Engineer: The target is 8-oxo-dGTP diphosphatase from Gammaproteobacteria: MSDSTTPTVHVAVGVIKNEQGEIFIAKRLNHQHQGGKWEFPGGKVEQGESVTEALIRELKEECNIAVTDCAPLTVVEHQYRDKRVLLDVWWVLSYTGTARQMEGQEFVWADIAQLDAYQFPDANQPIVDCLMDAQSH

The starting minibinder is: MSEEEKKKEIRKAMRPAAGIGFMNLKFKNVEQAEEFLKMVKKIIEYFEKAEGAEKILAENYREIYERAEKAKKELESQ

Backbone model:
């Protein structure tokens, strides 16, 4: 079976909303792949870890928040030459702490209606579309 | 149901309707728990029918479904 031999990378992605309804996004460092584009925080789901456990771990490391509840938002599949990436995107419904970027990246709280003014990697564009579509519903 | 309609239904079901978080699974009553279980069952069925990567996602939602069933049974015993 061809699909069973192609690795899938499961990535937890967190959409963090503040009390004003703005979304936390960070700018990739210029020297990194896709440098200068914006991204949502997250990271790989490790073996033996649930997606919510990965979300908790990654958002503590990257954003200095302790996630206390979340709900699924969307799923984005992106095919590279030698792997499939599955972006498992979750709303962060509640958290403690004051969100800030912990890794030297520029960050902003962005109005959902203005997300299309930020440049995102192509793989992340469906997340932006989903958020803006949900705003109109 | 077309593929576009299926995608819209799943995307809508994946939004936190009724304000229930998937980590805490706190229900006001049995009816809310039943509505949540129906929603999660639709998500499971969608991912089970899809290719490859969806096996990973379906398993997580089956676990959530089991936890939600236990929460519902606790409400029913009150």
């Amino acid at each position: 079976m061809s699909d069973s031999t192609t690795p899938t990378v499961h990535v937890a992605v967190g959409v963090i909303k503040n009390e004003q309804g703005e979304i936390f996004i960070a700018k990739r460092l210029n020297h990194q792949h896709q440098g200068g584009k914006w991204e949502f925080p997250g990271g790989k789901v490790e073996q033996g870890e649930s997606v919510t456990e990965a979300l908790i771990r990654e958002l503590k490391e990257e954003c200095n928040i302790a996630v206390t509840d979340c709900a699924p938002l969307t799923v984005v599949e992106h095919q590279y030459r030698d792997k499939r990436v599955l972006l498992d995107v979750w709303w962060v419904l509640s958290y403690t702490g004051t969100a800030r970027q912990m890794e030297g990246q520029e960050f902003v709280w962005a109005d959902i209606a203005q997300l299309d003014a930020y440049q995102f990697p192509d793989a992340n564009q469906p997340i932006v579309d989903c958020l803006m579509d949900a705003q109109s519903h | 149901m077309s593929e576009e309609e299926k995608k819209k239904e799943i995307r809508k079901a994946m939004r936190p309707a009724a304000g229930i978080g998937f980590m805490n699974l706190k229900f006001k009553n049995v009816e809310q728990a039943e509505e949540f279980l129906k929603m999660v069952k639709k998500i499971i069925e969608y991912f089970e029918k899809a290719e490859g990567a969806e096996k990973i996602l379906a398993e997580n939602y089956r676990e959530i479904y089991e936890r939600a069933e236990k929460a519902k049974k606790e409400l029913e015993s009150q």

Analyst: Every structure here, and every rise or fall in binding, is computed rather than measured.

Engineer: The first mutant is K42E+N60H. Binder Lys42, in helix 2, has no steady contact, and Asn60, in helix 3, grazes target Val51. Is this bad news for binding?

Analyst: No, good news: predicted binding rises. The pose shifts, and His60 sits against target Pro72, Asp88 and Trp90, hydrogen-bonding to Asp88. A ring that both packs and hydrogen-bonds plausibly suits this mixed patch, though neither substitution is tested alone. This becomes the best design so far, which each mutant builds on and is compared with until another beats it.

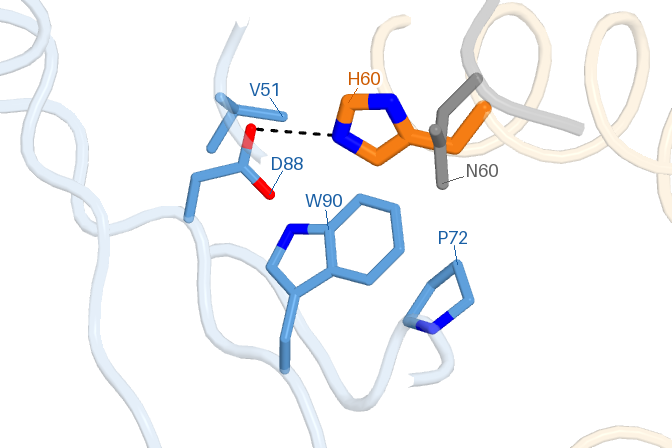
N60H in the new pose, old side chain gray and new orange, with target Val51, Pro72, Asp88 and Trp90 in blue. In every panel, a dashed line is a polar contact in that particular model; the text goes by what most predictions agree on, which may be fewer bonds.

Engineer: In E9S+G21N, binder Glu9 in helix 1 has no lasting contact, while loop Gly21 brushes target Asp69, Cys70 and Leu93. Is binding up, down or flat?

Analyst: Far down, as predicted from the model. Asn21 hydrogen-bonds to the backbone of target Thr68 and meets Asp69, but the pose shifts and binder Phe22 stops packing against target Thr52 and Cys70. These contacts don't settle which substitution hurts.

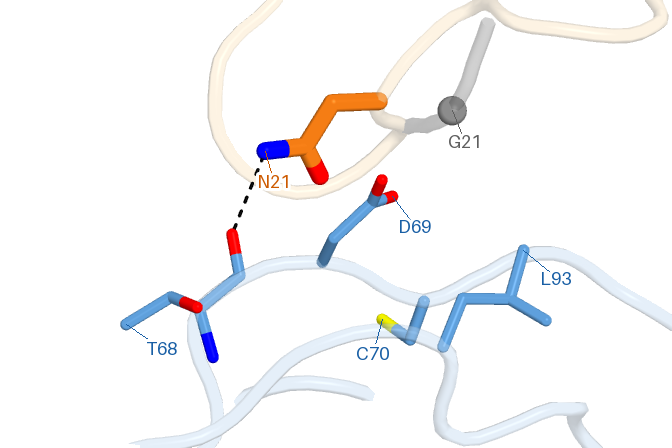
G21N beside target Thr68, Asp69, Cys70 and Leu93.

Engineer: Take F22Y+M23E+N24K+H60R. The binder's loop residues Phe22, Met23 and Asn24 hydrogen-bond along target Thr68 to Cys70, and binder His60 bonds to target Asp88. True or false: this costs binding.

Analyst: True, the computed loss is large, and no reliable pose emerges. Disturbing both contact areas together may be too much.

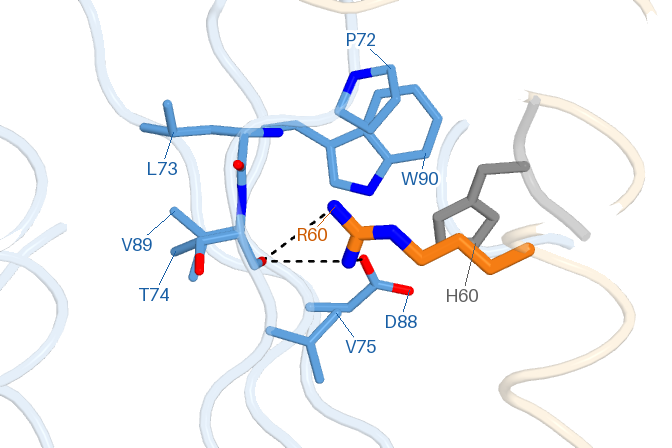
H60R with target Pro72, Asp88 and Trp90.

Engineer: In helix 3, binder Ala53 touches target Glu77, and Leu57 lies on target Thr74 and Val75. A53K+L57E: good idea or bad idea?

Analyst: Bad idea; predicted binding drops sharply, with no dependable pose. A charge replacing leucine against nonpolar Val75 is a possible cause, but Lys53 may contribute.

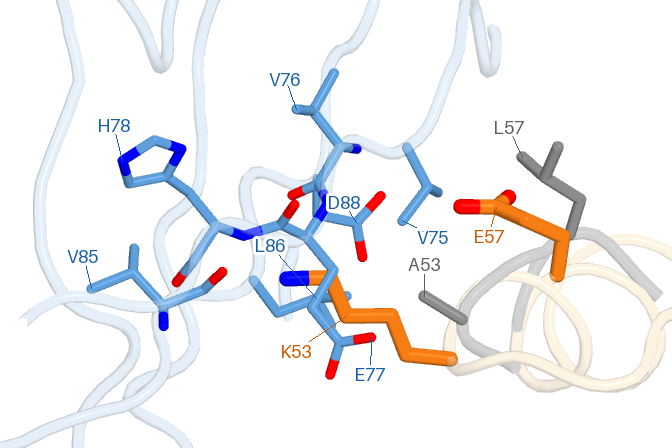
L57E and A53K, overlaid on the earlier pose, near target Val75, Glu77 and Leu86.

Engineer: Binder Arg11 hydrogen-bonds to target Leu73's backbone, Ile20 skims target Leu93, and Leu57 covers target Thr74 and Val75. True or false: R11H+I20V+L57Y strengthens binding.

Analyst: False; modelled binding weakens. Tyr57 reaches target Pro72 and bonds to Val75's backbone, but His11 and Val20 hold nothing, and binder His60 and Ile64 lose Pro72. The larger ring may displace its neighbours, and the lost arginine bond may matter too.

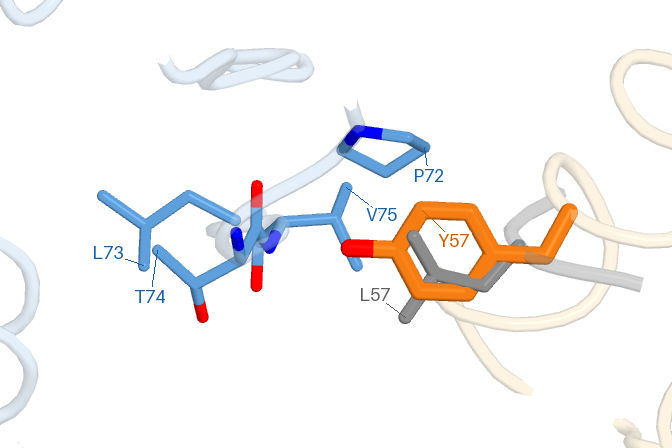
L57Y with target Pro72, Leu73, Thr74 and Val75.

Engineer: Binder Asn24 bonds to target Thr68's backbone, and His60 rests on target Pro72, Asp88 and Trp90. Does N24D+H60R bind better?

Analyst: No, it is predicted to bind far worse. Arg60 forms a salt bridge with Asp88, yet Asp24 only grazes target Asp69, and binder Phe22 loses its backbone bond to target Cys70. An acid beside Asp69 may loosen the loop, and arginine may fit less neatly than histidine.

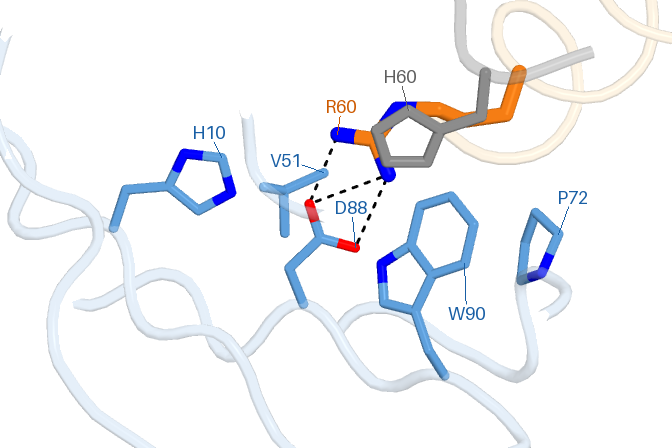
H60R among target Val51, Pro72, Asp88 and Trp90.

Engineer: Binder Phe22 packs against target Thr52, Cys70 and Trp90, and His60 shares that tryptophan. Is F22M+H60F bad news?

Analyst: Yes, predicted binding suffers badly, and the binder finds no clear placement. Phenylalanine keeps a ring at 60 but cannot hydrogen-bond to target Asp88, which may be part of the cost.

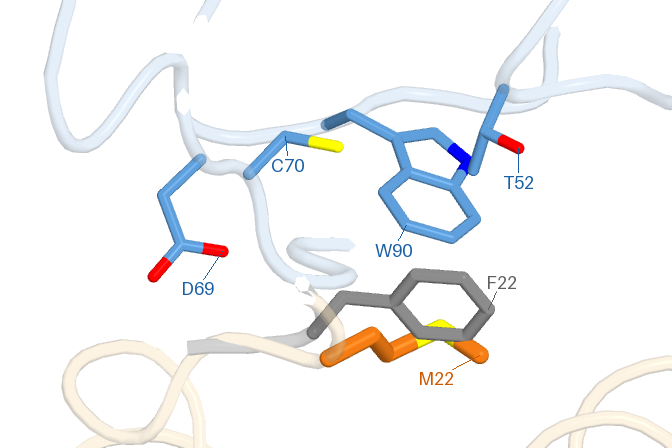
F22M with target Thr52, Asp69, Cys70 and Trp90.

Engineer: For P16R+H60N, binder Pro16 in helix 1 lies against target Trp91 and Leu93, and His60 against target Pro72, Asp88 and Trp90. Up, down or flat?

Analyst: Down, in the prediction. Arg16 has no steady partner, and Asn60 keeps the Asp88 bond and Trp90 contact but loses Pro72. The hydrogen bond may be insufficient without the ring's packing, though the two substitutions aren't separated.

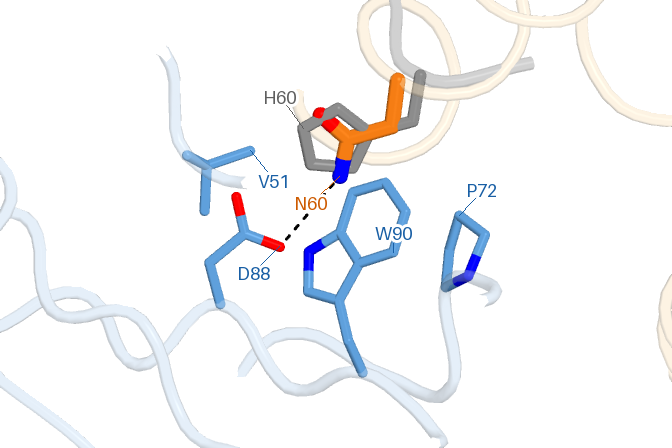
H60N near target Val51, Pro72, Asp88 and Trp90.

Engineer: Binder Ala17 in helix 1 and Glu31 in helix 2 lack steady contacts, and Gly21 lightly touches target Asp69, Cys70 and Leu93. True or false: A17S+G21N+E31K costs binding.

Analyst: False; it gains predicted binding and becomes the best design so far. Asn21 again bonds to target Thr68's backbone and packs against Asp69, while Ser17 and Lys31 make no lasting contact. G21N fares very differently alongside E9S, so its companions or the pose probably matter; that bond alone doesn't explain the gain.

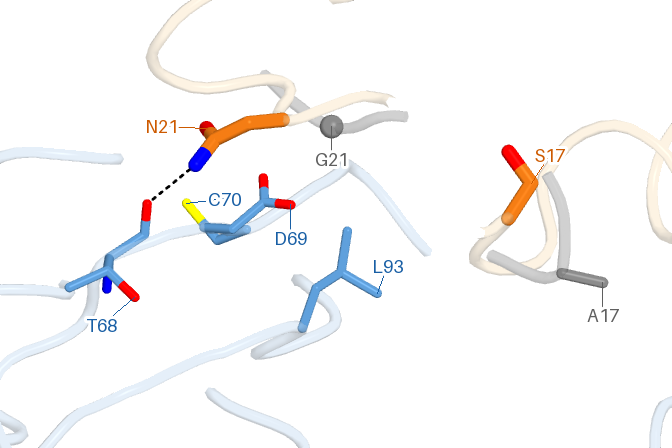
G21N and A17S with target Thr68, Asp69, Cys70 and Leu93.

Engineer: Binder Met23 now touches target Ile56 and Thr68 to Cys70, Ala53 touches target Val75, and His60 bonds to target Asp88. M23E+A53P+H60R: good idea or bad?

Analyst: Bad; expected binding falls steeply, leaving no trustworthy pose. Glutamate near target Asp69, proline in a helix and the loss of histidine are all plausible causes.

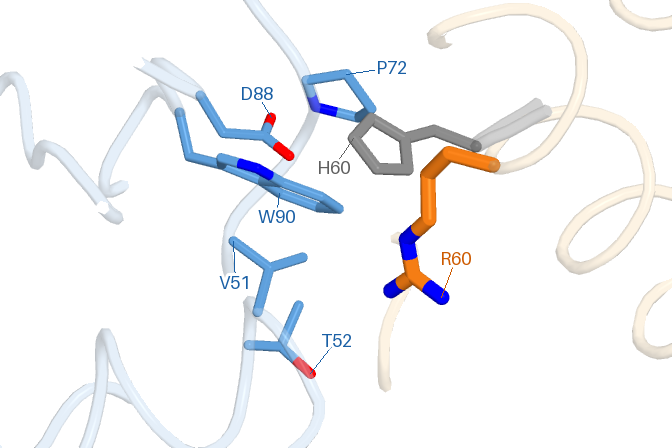
H60R, overlaid on the earlier pose, near target Pro72, Asp88 and Trp90.

Engineer: Consider R15K+P16R+M23L+N24K. Binder Arg15 hydrogen-bonds to target Ala134 and Ser136, Pro16 meets target Trp91 and Leu93, Met23 lies on target Ile56 and Thr68 to Cys70, and Asn24 now has no steady partner. True or false: this strengthens binding.

Analyst: True, computed binding improves, making this the best design so far. Leu23 packs against target Thr52, Thr68 and Cys70, and binder Phe22 gains target Pro72. Lys15, Arg16 and Lys24 hold nothing steadily, so those helix 1 contacts seem dispensable. Leucine may seat the loop better, and added positive charge may suit this acidic target, but neither effect is isolated.

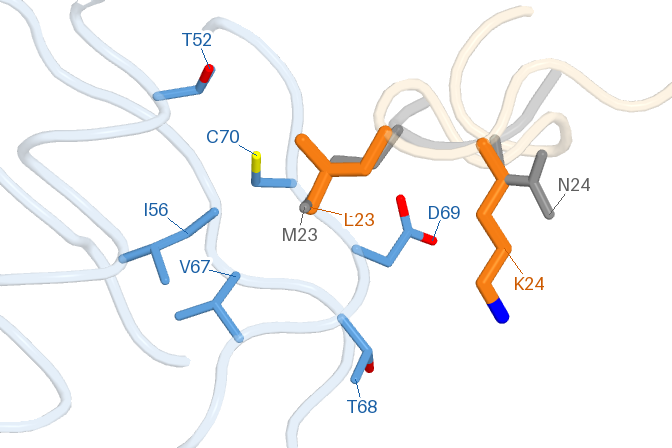
M23L and N24K with target Thr52, Thr68, Asp69 and Cys70.

Engineer: Binder Ala53 rests on target Val75, and His60 on target Asp88 and Trp90. Does A53F+H60V bind better?

Analyst: No, far worse in the model. The pose moves, with Phe53 on target Glu77 and Leu86 and Val60 on target Val51. Losing the Asp88 bond while adding bulk at 53 probably unseats helix 3.

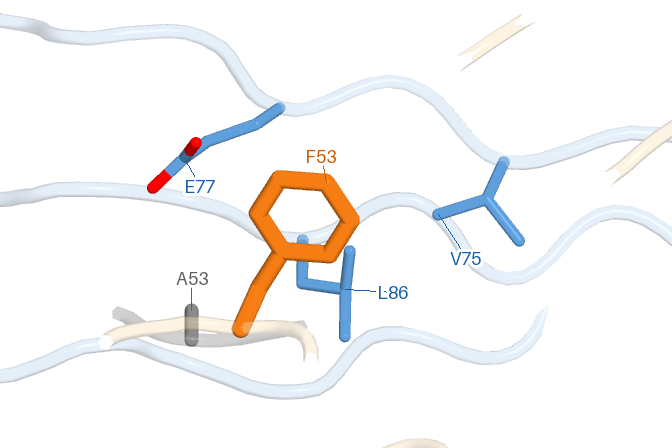
A53F in the new pose, with target Val75, Glu77 and Leu86.

Engineer: In K8D+A18T+A53M+Y61V, binder Lys8 grazes target His137, and Ala18 grazes target Asp69, Ala71 and Leu93. Binder Ala53 and Tyr61 pack against target Val75 and Pro72 respectively. Bad news?

Analyst: Yes, predicted binding suffers greatly, and no pose is convincing. Crowding at 53 or removing the ring beside Pro72 could be responsible.

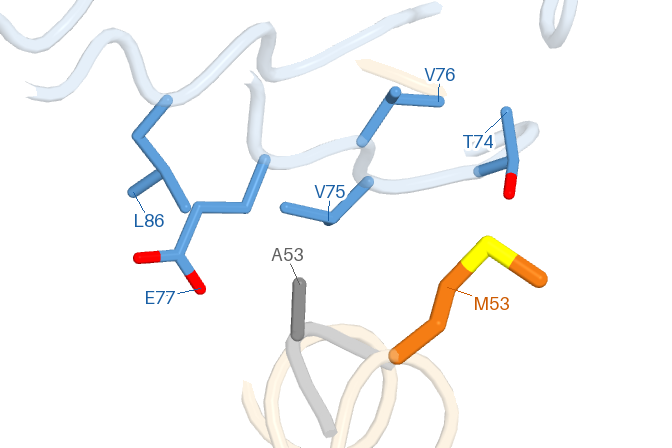
A53M, overlaid on the earlier pose, near target Val75, Glu77 and Leu86.

Engineer: Next is M14F+Q32M+L57Y+H60K. Binder Met14 brushes target Pro72 and Leu73, Gln32 has no stable contact, Leu57 covers target Thr74 and Val75, and His60 holds target Asp88 and Trp90. Up, down or flat?

Analyst: Far down, computationally, with no reliable pose to inspect. Replacing two central helix 3 contacts at once is the likeliest trouble.

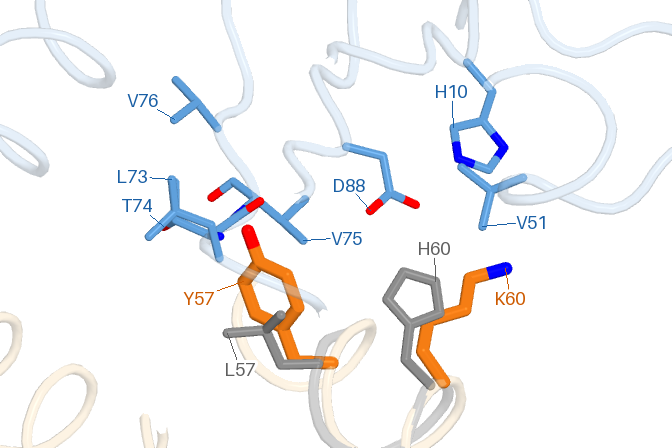
L57Y and H60K, overlaid on the earlier pose, near target Thr74, Val75 and Asp88.

Engineer: Binder Asn21 bonds to target Thr68's backbone, while Lys73 in helix 3 has no steady contact. True or false: N21S+K73E costs binding.

Analyst: True, much predicted binding is lost. Ser21 bonds to target Asp69 instead, the pose shifts, and helix 3 loses contacts with target Thr74 and Val75. Serine may be too short to reach Thr68, though the charge reversal could also count.

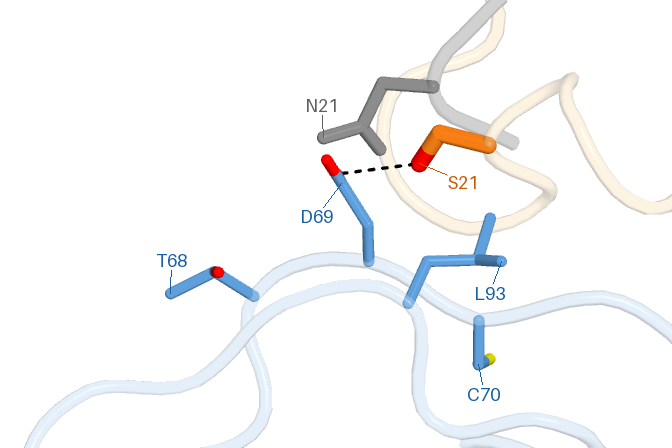
N21S beside target Thr68, Asp69, Cys70 and Leu93.

Engineer: Binder Met14 skims target Pro72 and Leu73, His60 bonds to target Asp88, and Tyr61 leans on Pro72. M14F+H60M+Y61F: good idea or bad?

Analyst: Bad; modelled binding drops a long way. Phe14 packs along target Pro72 to Thr74, Met60 meets target Val51, Asp88 and Trp90, and Phe61 keeps Pro72. But the pose shifts, and binder Ala53 and Ile56 leave target Val75. The extra nonpolar packing apparently can't repay that and the missing Asp88 bond.

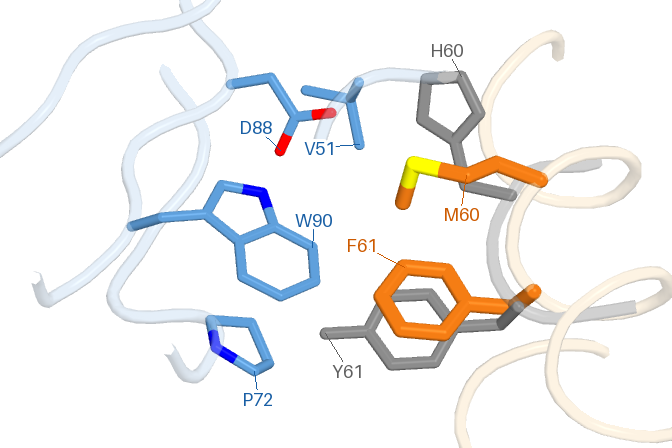
H60M and Y61F in the new pose, with target Val51, Pro72, Asp88 and Trp90.

Engineer: Binder Glu4 has no lasting contact, Phe22 sits on target Ala71 and Pro72, Ala53 on target Val75, and Tyr61 on Pro72. True or false: E4T+F22Y+A53I+Y61F strengthens binding.

Analyst: False; it is predicted to weaken. Tyr22 trades Pro72 for target Leu93 and a backbone hydrogen bond to Asp69. Ile53 adds target Glu77 and Leu86, Phe61 retains Pro72, and Thr4 stays free. The contacts don't readily explain the decline.

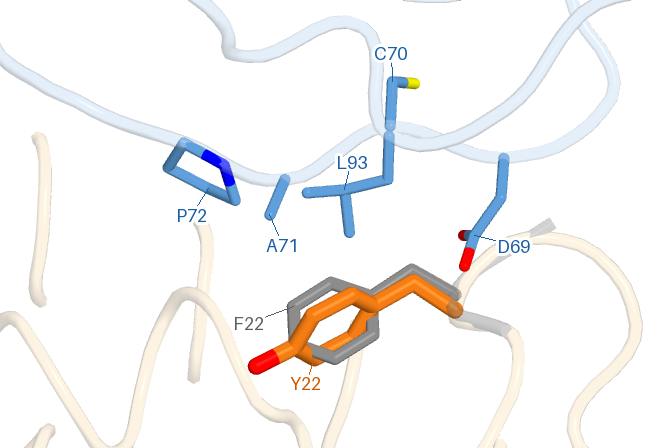
F22Y with target Asp69, Ala71, Pro72 and Leu93.

Engineer: Binder Leu23 packs against target Thr52, Thr68 and Cys70, Ala53 meets target Val75, and Glu54 grazes target Thr74 and Val75. Does L23E+A53P+E54Q bind better?

Analyst: No, computed binding is much worse. Gln54 hydrogen-bonds to Thr74 and Val75's backbone, and Pro53 touches target Val75 and Glu77, but Glu23 hardly reaches Thr68. Losing the loop's nonpolar anchor probably outweighs the new bonds, and proline may add strain.

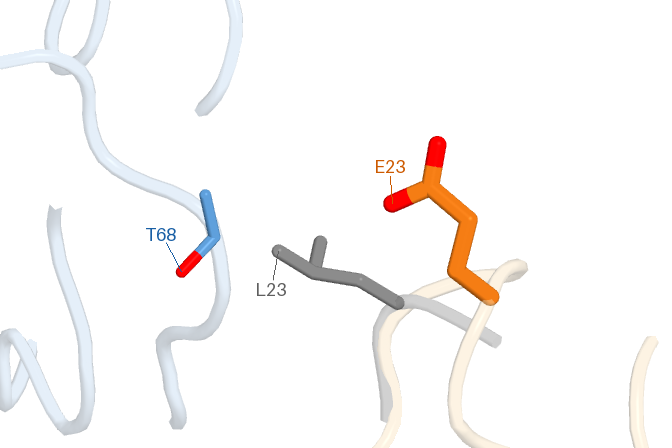
L23E in the new pose, with target Thr68.

Engineer: Binder Ile56, in helix 3, lies on target Val75 and Leu86, and His60 on target Asp88 and Trp90. Is I56K+H60L bad news?

Analyst: Yes, predicted binding suffers heavily. Lys56 keeps both neighbours, while Leu60 only brushes Val75, Asp88 and Trp90. The lost hydrogen bond and a charge beside nonpolar residues are both likely costs.

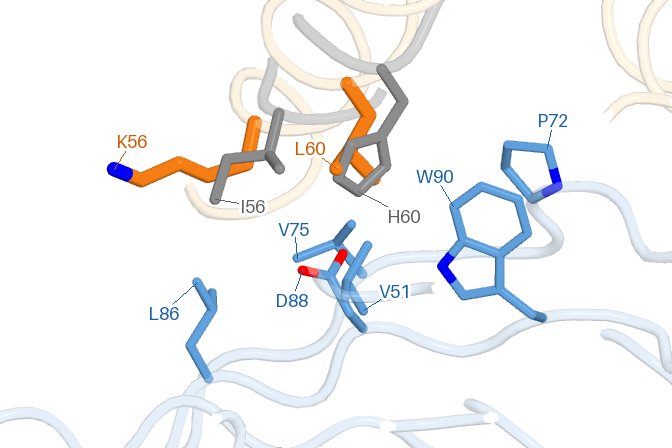
H60L and I56K with target Val75, Leu86, Asp88 and Trp90.

Engineer: Which design is best overall?

Analyst: The one combining K42E+N60H, A17S+G21N+E31K and R15K+P16R+M23L+N24K. It is predicted to bind far better than the start, with a confidently modelled interface: MSEEEKKKEIRKAMKRSAGINFLKLKFKNVKQAEEFLKMVKEIIEYFEKAEGAEKILAEHYREIYERAEKAKKELESQ

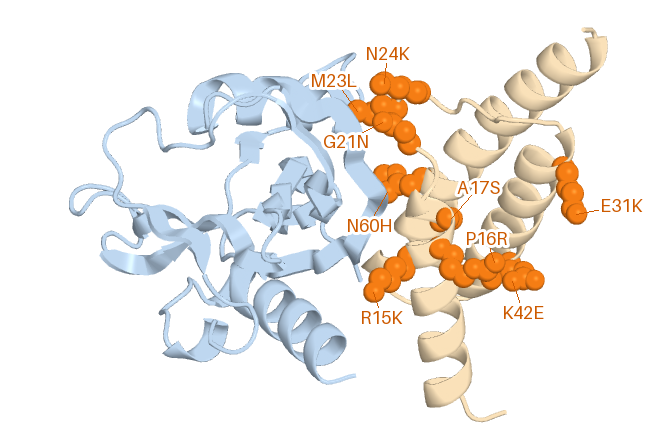
The final complex, target pale blue and binder pale orange, with side chains that differ from the start as orange spheres.

Engineer: So what does this target want from a binder?

Analyst: The predictions favor a loop and a helix gripping its strands together. In the binder's loop, they favor Asn21 bonding to target Thr68's backbone, aromatic Phe22 over target Ala71 and Pro72, and nonpolar Leu23 against target Thr52, Thr68 and Cys70.

In helix 3, they favor small Ala53 and aliphatic Ile56 and Leu57 around target Val75, with Tyr61's ring on target Pro72. His60 both hydrogen-bonds to target Asp88 and packs against Trp90, and every mutant replacing it fares worse.

They disfavor acids at binder positions 23 and 24, charges at 56 and 57, tyrosine at 57, and bulk or proline at 53. Since substitutions always come in groups, each preference is an inference. Extra contacts that pull either the loop or the helix out of place generally fail to improve predicted binding.